The target is a TolC family protein from Burkholderia gladioli.

Target sequence: MSGDLSIADILRNPIGTIAGSLALPFIQFNTADLTIRSSKATYDLAVVNFRKSLYQALADAETAIASYCESAIEVSARQRSLTAARTAETLAEVRYRAGSTSLTDWLSLQQSRQTTELQLQQAILNQYVNMLTLYVAIGGDPQGQDVAAES

Starting minibinder sequence: GHRLKKAAKKYIKEIEENFDSMTAEELYAIVKELYKIAIEESSEDDSEDEELIKRALRVLVMILEILMELGLPLNKKVKETVLDLVKFIVNN

Computed backbone of the complex, before any changes:
């Protein structure tokens, strides 16, 4: 992790990376358009290739954005569920110690809280996986040189 | 169309003149207005390029909303992408 993009760096700039991937089709087309306007057939091929590349980049960006948003929503939902489960477990413990409820009721809520904790941990891991997937895309992109100041 | 290209021409200058200082909120307002105009000019007979432009504008609106929600600074790459798209709209 040290020496490479960290998870904190990914969290700071994940969207800039997605936007960078979207820019490539427009840059390639604008450059080609200036170079080959003198031939209709070559220009028409460039237009078809641009559309295909843009379709793929947009689909990839949309999928990555959706996965990120869903994972963030899931983490938030699991955090709320864990808070509720902890409260229920604590109340059941107090009532058990006071003789007002059964050990079975308390242990059932303890198990429920433990399950909810695991679900939250799984959701957090999935969120990190989604962010690392975006980071790997940066590492394979020549335009990732935005930090290398190629322009 | 016509309204979209006119708005895009105006915003090329604004983005270029304020490139270093432009905030995510300012860029979002521009992209959102362009998207709104593109939707208002939309018809059943829109070309494939017109549909791609609308889709790209929508994606950029979502990216900028995420940046603002997370409090992340607007980086150069996002600004360049919007400027390139706006230039594409004007030229095509």
């Amino acid at each position: 992790m040290s020496g490479d993009l960290s998870i904190a760096d990914i969290l700071r700039n994940p969207i800039g990376t997605i936007a960078g991937s979207l820019a490539l089709p427009f840059i390639q087309f604008n450059t080609a358009d200036l170079t080959i306007r003198s031939s209709k057939a070559t220009y028409d091929l460039a237009v078809v290739n641009f559309r295909k590349s843009l379709y793929q980049a947009l689909a990839d960006a949309e999928t990555a954005i959706a996965s990120y948003c869903e994972s963030a929503i899931e983490v938030s939902a699991r955090q709320r569920s864990l808070t509720a489960a902890r409260t229920a477990e604590t109340l059941a413990e107090v009532r058990y110690r006071a003789g007002s409820t059964s050990l079975t009721d308390w242990l059932s809520l303890q198990q429920s809280r433990q399950t909810t904790e695991l679900q939250l941990q799984q959701a957090i891991l999935n969120q990190y996986v989604n962010m690392l997937t975006l980071y790997v895309a940066i590492g394979g992109d020549p335009q990732g040189q935005d930090v290398a100041a190629e322009s | 169309g016509h309204r979209l290209k006119k708005a895009a021409k105006k915003y090329i200058k604004e983005i270029e003149e304020n490139f270093d200082s432009m905030t995510a909120e300012e860029l979002y307002a521009i992209v959102k207005e362009l998207y709104k105009i593109a939707i208002e000019e939309s018809s059943e007979d829109d070309s494939e390029d017109e549909e791609l432009i609308k889709r790209a504008l929508r994606v950029l609106v979502m990216i900028l909303e995420i940046l603002m929600e997370l409090g992340l600074p607007l980086n150069k790459k996002v600004k360049e992408t919007v400027l390139d798209l706006v230039k594409f709209i004007v030229n095509n």

Every structure and outcome below reflects how a computational model sees the interface, and none is a laboratory measurement.

Binder Leu67, in helix 3, rests against target Ile15. What does shortening it with L67V do?

Prediction: The stability of the complex is essentially unchanged, and the starting design remains the current lead. The binder shifts, leaving Val67 just grazing target Ile138, so the contact with Ile15 seems dispensable.

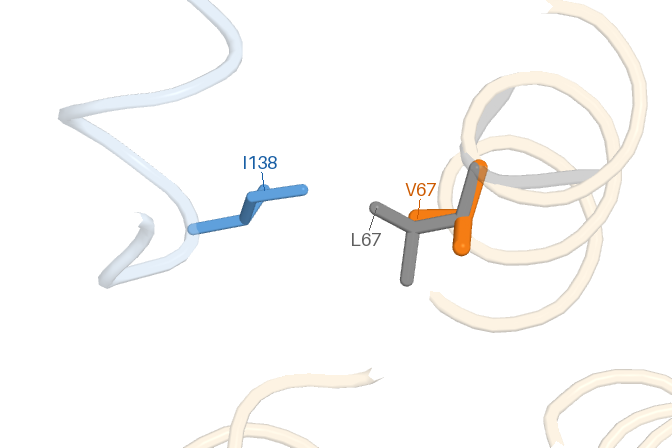
L67V beside target Ile138, with the old binder laid onto the new pose; close-ups show the old side chain in gray, the new one in orange and target residues in blue. Dashes in these pictures mark polar contacts in a single prediction; only those that persist from model to model count as bonds in the text.

Binder Val59, in helix 3, contacts target Leu58 and Glu62. Binder Thr81, in helix 4, touches target Ala19 and Ala23 and hydrogen-bonds to the Ala19 backbone. How does a mutant with V59L and T81L fare?

Prediction: The pair is predicted to destabilize the complex and is dropped. Leu59 meets target Leu22 and Glu62, while Leu81 meets target Leu22, Ala23 and Phe26. Losing the threonine's hydrogen bond or the snug fit against Leu58 could be responsible.

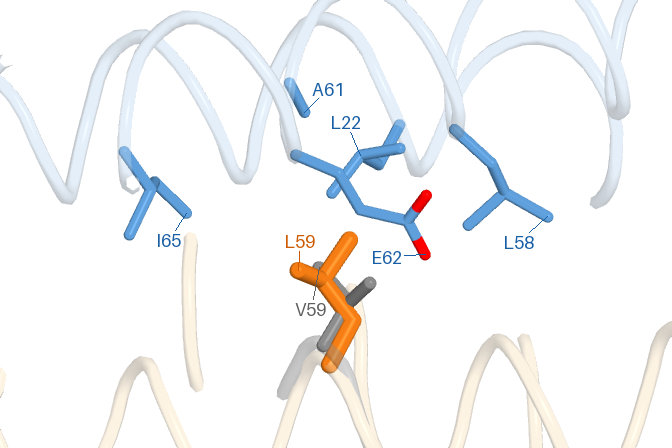
V59L among target Leu22, Leu58, Ala61, Glu62 and Ile65.

Binder Leu52, in helix 3, lies against target Arg51, Leu54 and Tyr55, and binder Phe88, in helix 4, sits among target Phe26, Phe29 and Phe50. What follows from L52H with F88V?

Prediction: A large destabilization is expected, and the current lead stays. The mutant cannot be placed reliably on the target, so its contacts are unknown. A polar histidine may suit the greasy site poorly, and valine may be too small for the aromatic cluster, but the two effects cannot be separated.

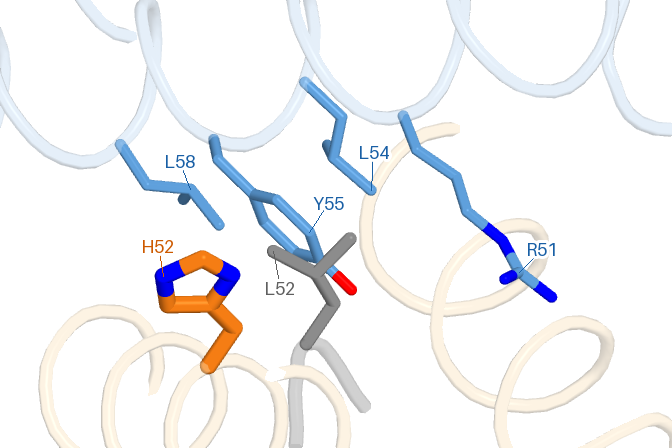
L52H with target Arg51, Leu54, Tyr55 and Leu58.

In helix 3, binder Ile66 touches target Tyr68 and Cys69, and in helix 4, binder Lys77 touches target Gly20. What happens with I66L and K77L?

Prediction: Computed stability stays about level, and neither substitution is kept. In a shifted pose, Leu66 contacts target Ile65 and Tyr68, while Leu77 only brushes target Ala23, Ile138 and Gly139. Binder Asp84 gains contact with target Phe26 as binder Ile63 leaves target Ile65, so gains and losses may cancel.

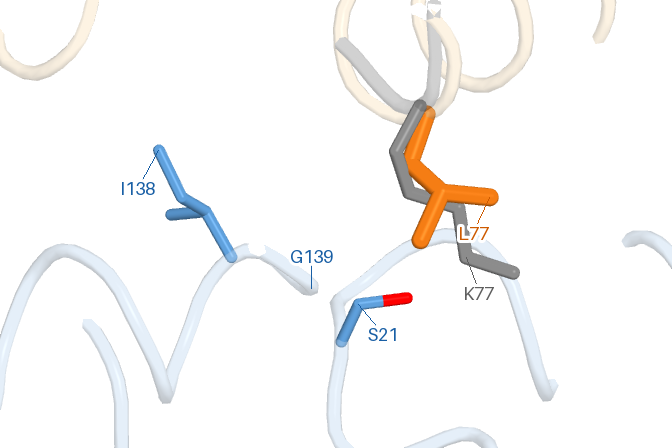
K77L near target Ser21, Ile138 and Gly139, with the old binder overlaid on the new pose.

Binder Arg55, in helix 3, lies across target Leu58 and forms a salt bridge with target Glu62. Binder Pro73, in the loop between helices 3 and 4, has no consistent target partner. What is the effect of R55Y plus P73H?

Prediction: This mutant is predicted to destabilize the complex severely and is set aside. No trustworthy arrangement emerges, so contacts cannot explain the result. Tyrosine cannot form the salt bridge, and removing proline may loosen the loop; either could contribute.

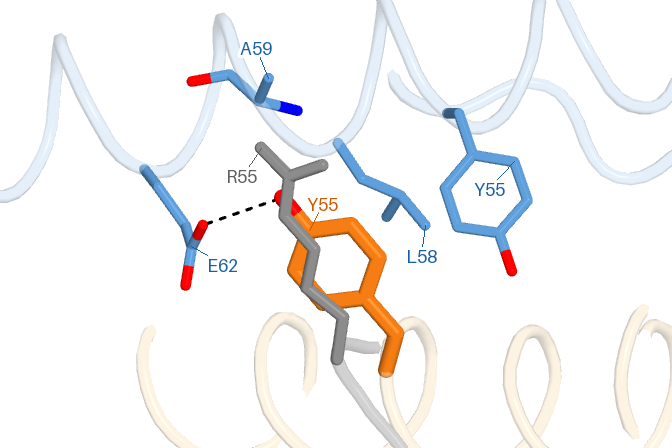
R55Y with target Tyr55, Leu58, Ala59 and Glu62.

Binder Leu60, in helix 3, grazes target Leu22, and binder Asn75, in the loop, lightly touches target Asn13 and Gly16. How does the complex respond to L60A and N75E?

Prediction: It is predicted to be destabilized, so the current lead is retained. Ala60 makes no lasting contact, while Glu75 leans on target Tyr135 and hydrogen-bonds to it. That new bond does not explain the decline. Alanine may weaken the binder's own packing, or a charge may be costly beside this largely nonpolar patch.

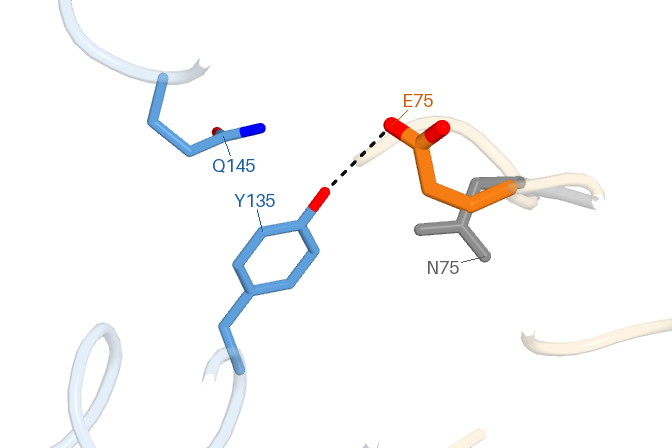
N75E near target Tyr135 and Gln145, with the old binder overlaid on the new pose.

Binder Asp84, in helix 4, only just reaches target Phe26, Ile27 and Asn30. What does D84E, which keeps the charge and adds a methylene, do?

Prediction: D84E is predicted to stabilize the complex, and this mutant becomes the current lead. Glu84 settles against target Ile27 and hydrogen-bonds with target Asn30, including through a backbone group, although binder Arg55 loses its packing against target Glu62. The extra length probably brings the carboxylate within reach of a partner.

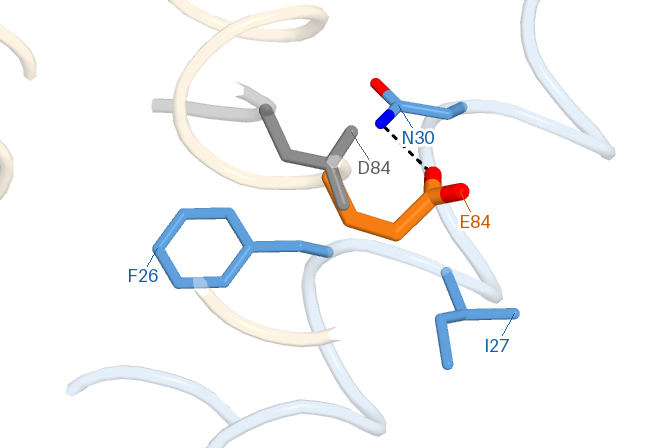
D84E beside target Phe26, Ile27 and Asn30.

In the current lead, binder Leu70, near the end of helix 3, contacts target Tyr68 and Met131, and binder Lys77 touches target Gly139. What comes of combining L70N and K77F?

Prediction: Together they are predicted to stabilize the complex, and both are carried forward. Asn70 hydrogen-bonds to target Tyr68 while staying against Met131, and Phe77 spreads over target Leu5, Ala19, Ile138 and Gly139. Binder Ile66, Leu67 and Leu72 gain contacts with target Ile65, Ile138 and Met131, respectively. The hydrogen bond, the broader nonpolar packing or both may account for the gain.

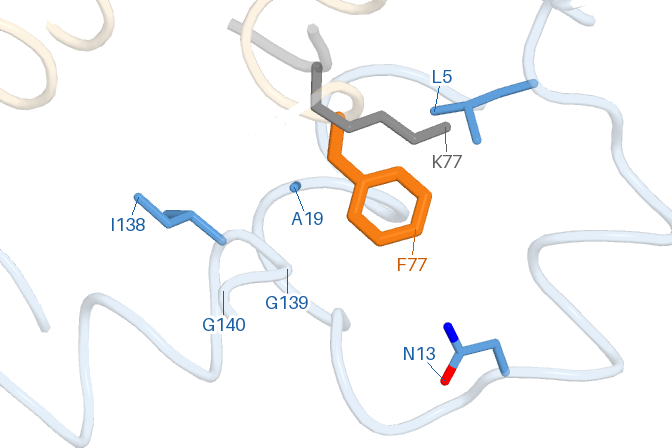
K77F among target Leu5, Asn13, Ala19, Ile138, Gly139 and Gly140.

Binder Asn70 now bonds to target Tyr68 and touches target Met131. What if N70M puts a flexible, nonpolar side chain there?

Prediction: The substitution is expected to destabilize the complex, so Asn70 stays. Met70 touches target Tyr68 without a hydrogen bond. Binder Ile66 loses target Ile65, and binder Leu67 and Leu72 lose target Tyr135. Since designs with asparagine outdo those with leucine or methionine, a compact polar partner for Tyr68 probably helps seat this end of the helix.

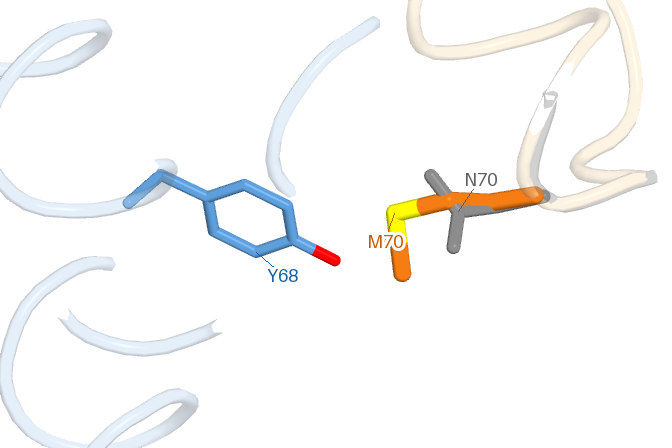
N70M beside target Tyr68, with the old binder overlaid on the new pose.

Binder Glu48, early in helix 3, lies against target Arg51 and Tyr55, with a salt bridge to the first and a hydrogen bond to the second. Binder Asn75 now hydrogen-bonds to the backbone of target Ile138. How do E48D and N75P compare with the current lead?

Prediction: The pair is predicted to stabilize the complex, and both substitutions join the current lead. Asp48 has no regular target contact, whereas Pro75 nestles against target Tyr135, Ile138, Gly139 and Gly140. Binder Pro73 loses its packing against Tyr135. The new proline's fit and rigidity may outweigh the lost polar bonds, though neither substitution is tested alone.

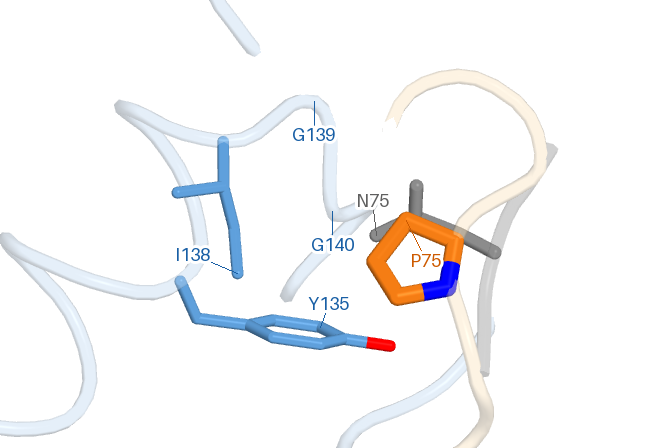
N75P with target Tyr135, Ile138, Gly139 and Gly140.

Binder Leu72 reaches from the loop to target Met131 and Tyr135. What does the smaller side chain of L72V do?

Prediction: A less stable complex is predicted, and Leu72 is kept. Val72 scarcely reaches target Met131. Binder Leu67 loses its contact with target Tyr135, binder Pro73 loses its backbone hydrogen bond to that tyrosine, and binder Asn70 leaves Met131. New contacts from binder Ile66 to Met131 and binder Phe77 to target Gly139 apparently do not compensate. Leucine's length likely helps anchor the loop.

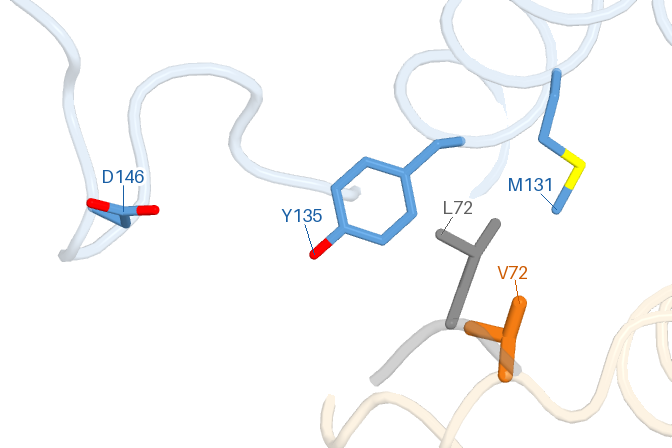
L72V near target Met131, Tyr135 and Asp146.

Binder Glu65, in helix 3, makes no persistent target contact, and binder Leu85, in helix 4, rests on target Phe26. What results from E65K with L85V?

Prediction: Modelled stability hardly moves, and the current lead is unchanged. Lys65 also lacks a steady partner, Val85 still touches target Phe26, and binder Ile53 gains contact with that ring. The charge reversal probably falls outside the interface, and valine seems sufficient at position 85.

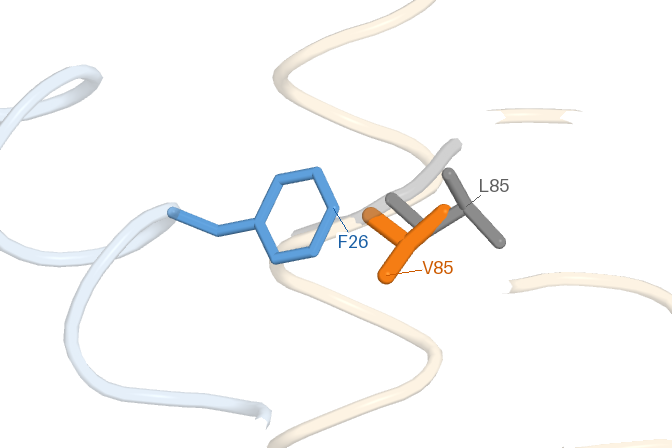
L85V beside target Phe26.

Binder Leu52 still contacts target Arg51, Leu54 and Tyr55, while binder Arg55 touches target Leu58 and pairs with target Glu62. What happens when L52F and R55F make both aromatic?

Prediction: They are predicted neither to stabilize nor to destabilize the complex appreciably, and are not adopted. Phe52 keeps leucine's partners, and Phe55 trades the salt bridge for packing against target Tyr55, Leu58 and Ala59, while other contacts come and go. Nonpolar contact may make up for the charge pair. Loss of that bridge alone is therefore unlikely to explain the outcome of R55Y with P73H.

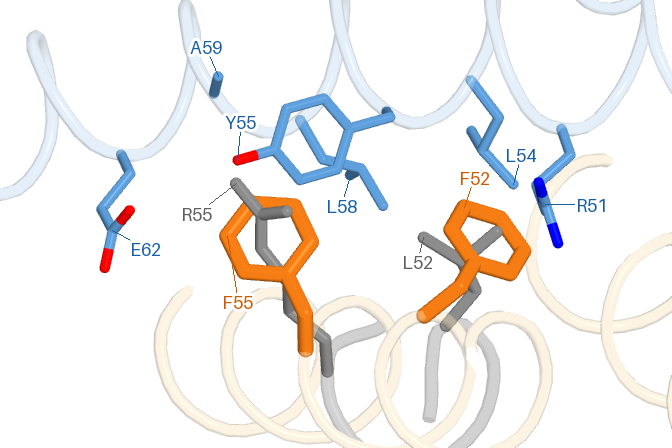
L52F and R55F with target Arg51, Leu54, Tyr55, Leu58, Ala59 and Glu62.

In the current lead, binder Phe77 has come to lie against target Ala23 and Leu24. What is the effect of F77T, which swaps the ring for a small polar side chain?

Prediction: The complex is expected to be about as stable as before, and Phe77 stays. Thr77 hydrogen-bonds to the backbone of target Ile138, perhaps offsetting the lost packing. Position 77 appears tolerant, which hints that L70N mattered more in the earlier pair.

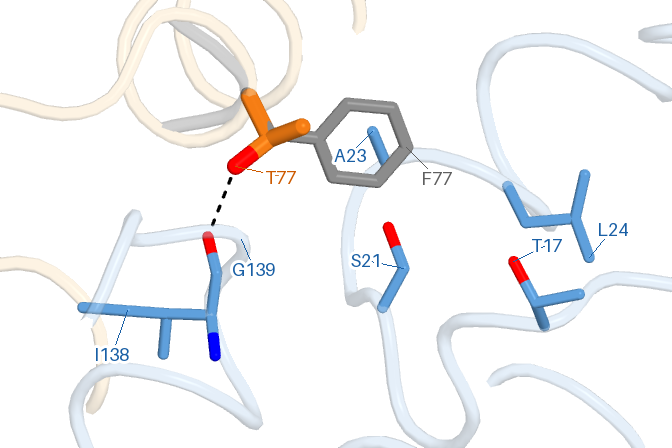
F77T among target Thr17, Ser21, Ala23, Leu24, Ile138 and Gly139.

Binder Ile66 now contacts target Tyr68 and Leu134, and binder Phe88 remains among target Phe26, Phe29 and Phe50. How does a mutant with I66H and F88H fare?

Prediction: The histidines are predicted to destabilize the complex and are not kept. Both retain the old partners, with His66 adding target Met131 and His88 a hydrogen bond to target Asn30. The contacts alone do not explain the decline. Burying polar rings in hydrophobic sites probably costs more than the additions return, though either position could be responsible.

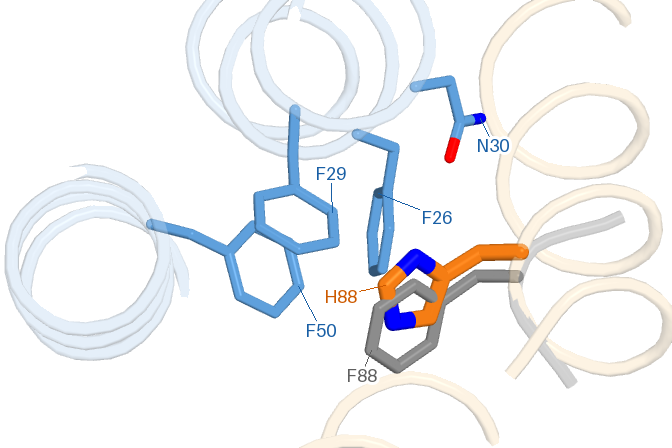
F88H with target Phe26, Phe29, Asn30 and Phe50.

The best design overall carries E48D, L70N, N75P, K77F and D84E, and is predicted to form a far more stable complex than the starting design.

Final sequence: GHRLKKAAKKYIKEIEENFDSMTAEELYAIVKELYKIAIEESSEDDSDDEELIKRALRVLVMILEILMENGLPLPKFVKETVLELVKFIVNN

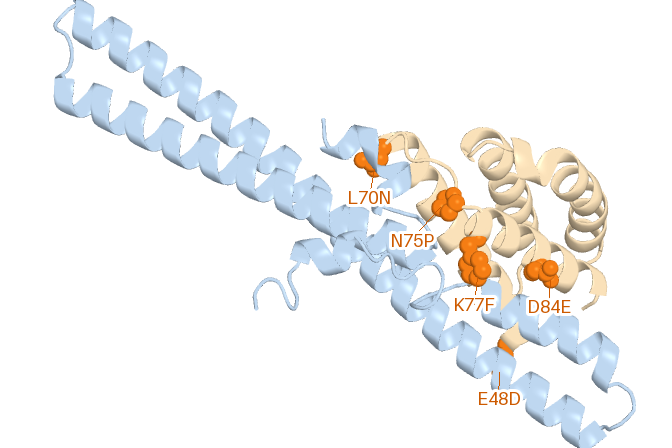
The whole final complex, with the target in pale blue, the binder in pale orange and side chains that differ from the start as orange spheres.

Against this target, the predictions favor a mostly hydrophobic face built from helix 3, helix 4 and the loop between them. Along helix 3, binder Leu52, Val59, Met62, Ile63 and Ile66 cover the target helix from Arg51 to Tyr68. Binder Leu67, Leu72 and Pro75 cover the patch around target Met131, Tyr135 and Ile138, where position 72 benefits from leucine's full reach. On helix 4, binder Phe88 fits among target Phe26, Phe29 and Phe50, with Leu85 alongside.

Polar side chains are favored where they reach a specific partner, most clearly binder Glu84 with target Asn30 and binder Asn70 with target Tyr68. Binder Asp49 and Arg55 form salt bridges to target Arg51 and Glu62, though phenylalanines at 52 and 55 together do about as well as leucine and arginine. Binder positions 65, 77 and 85 also appear to allow some variety.

The predictions disfavor valine at binder position 72 and methionine at 70. With less certainty, because these substitutions come in pairs, they also argue against histidine at the hydrophobic positions 52, 66 and 88, smaller side chains at 60 and 88, glutamate at 75, leucines at 59 and 81, and tyrosine at 55 combined with histidine in place of Pro73.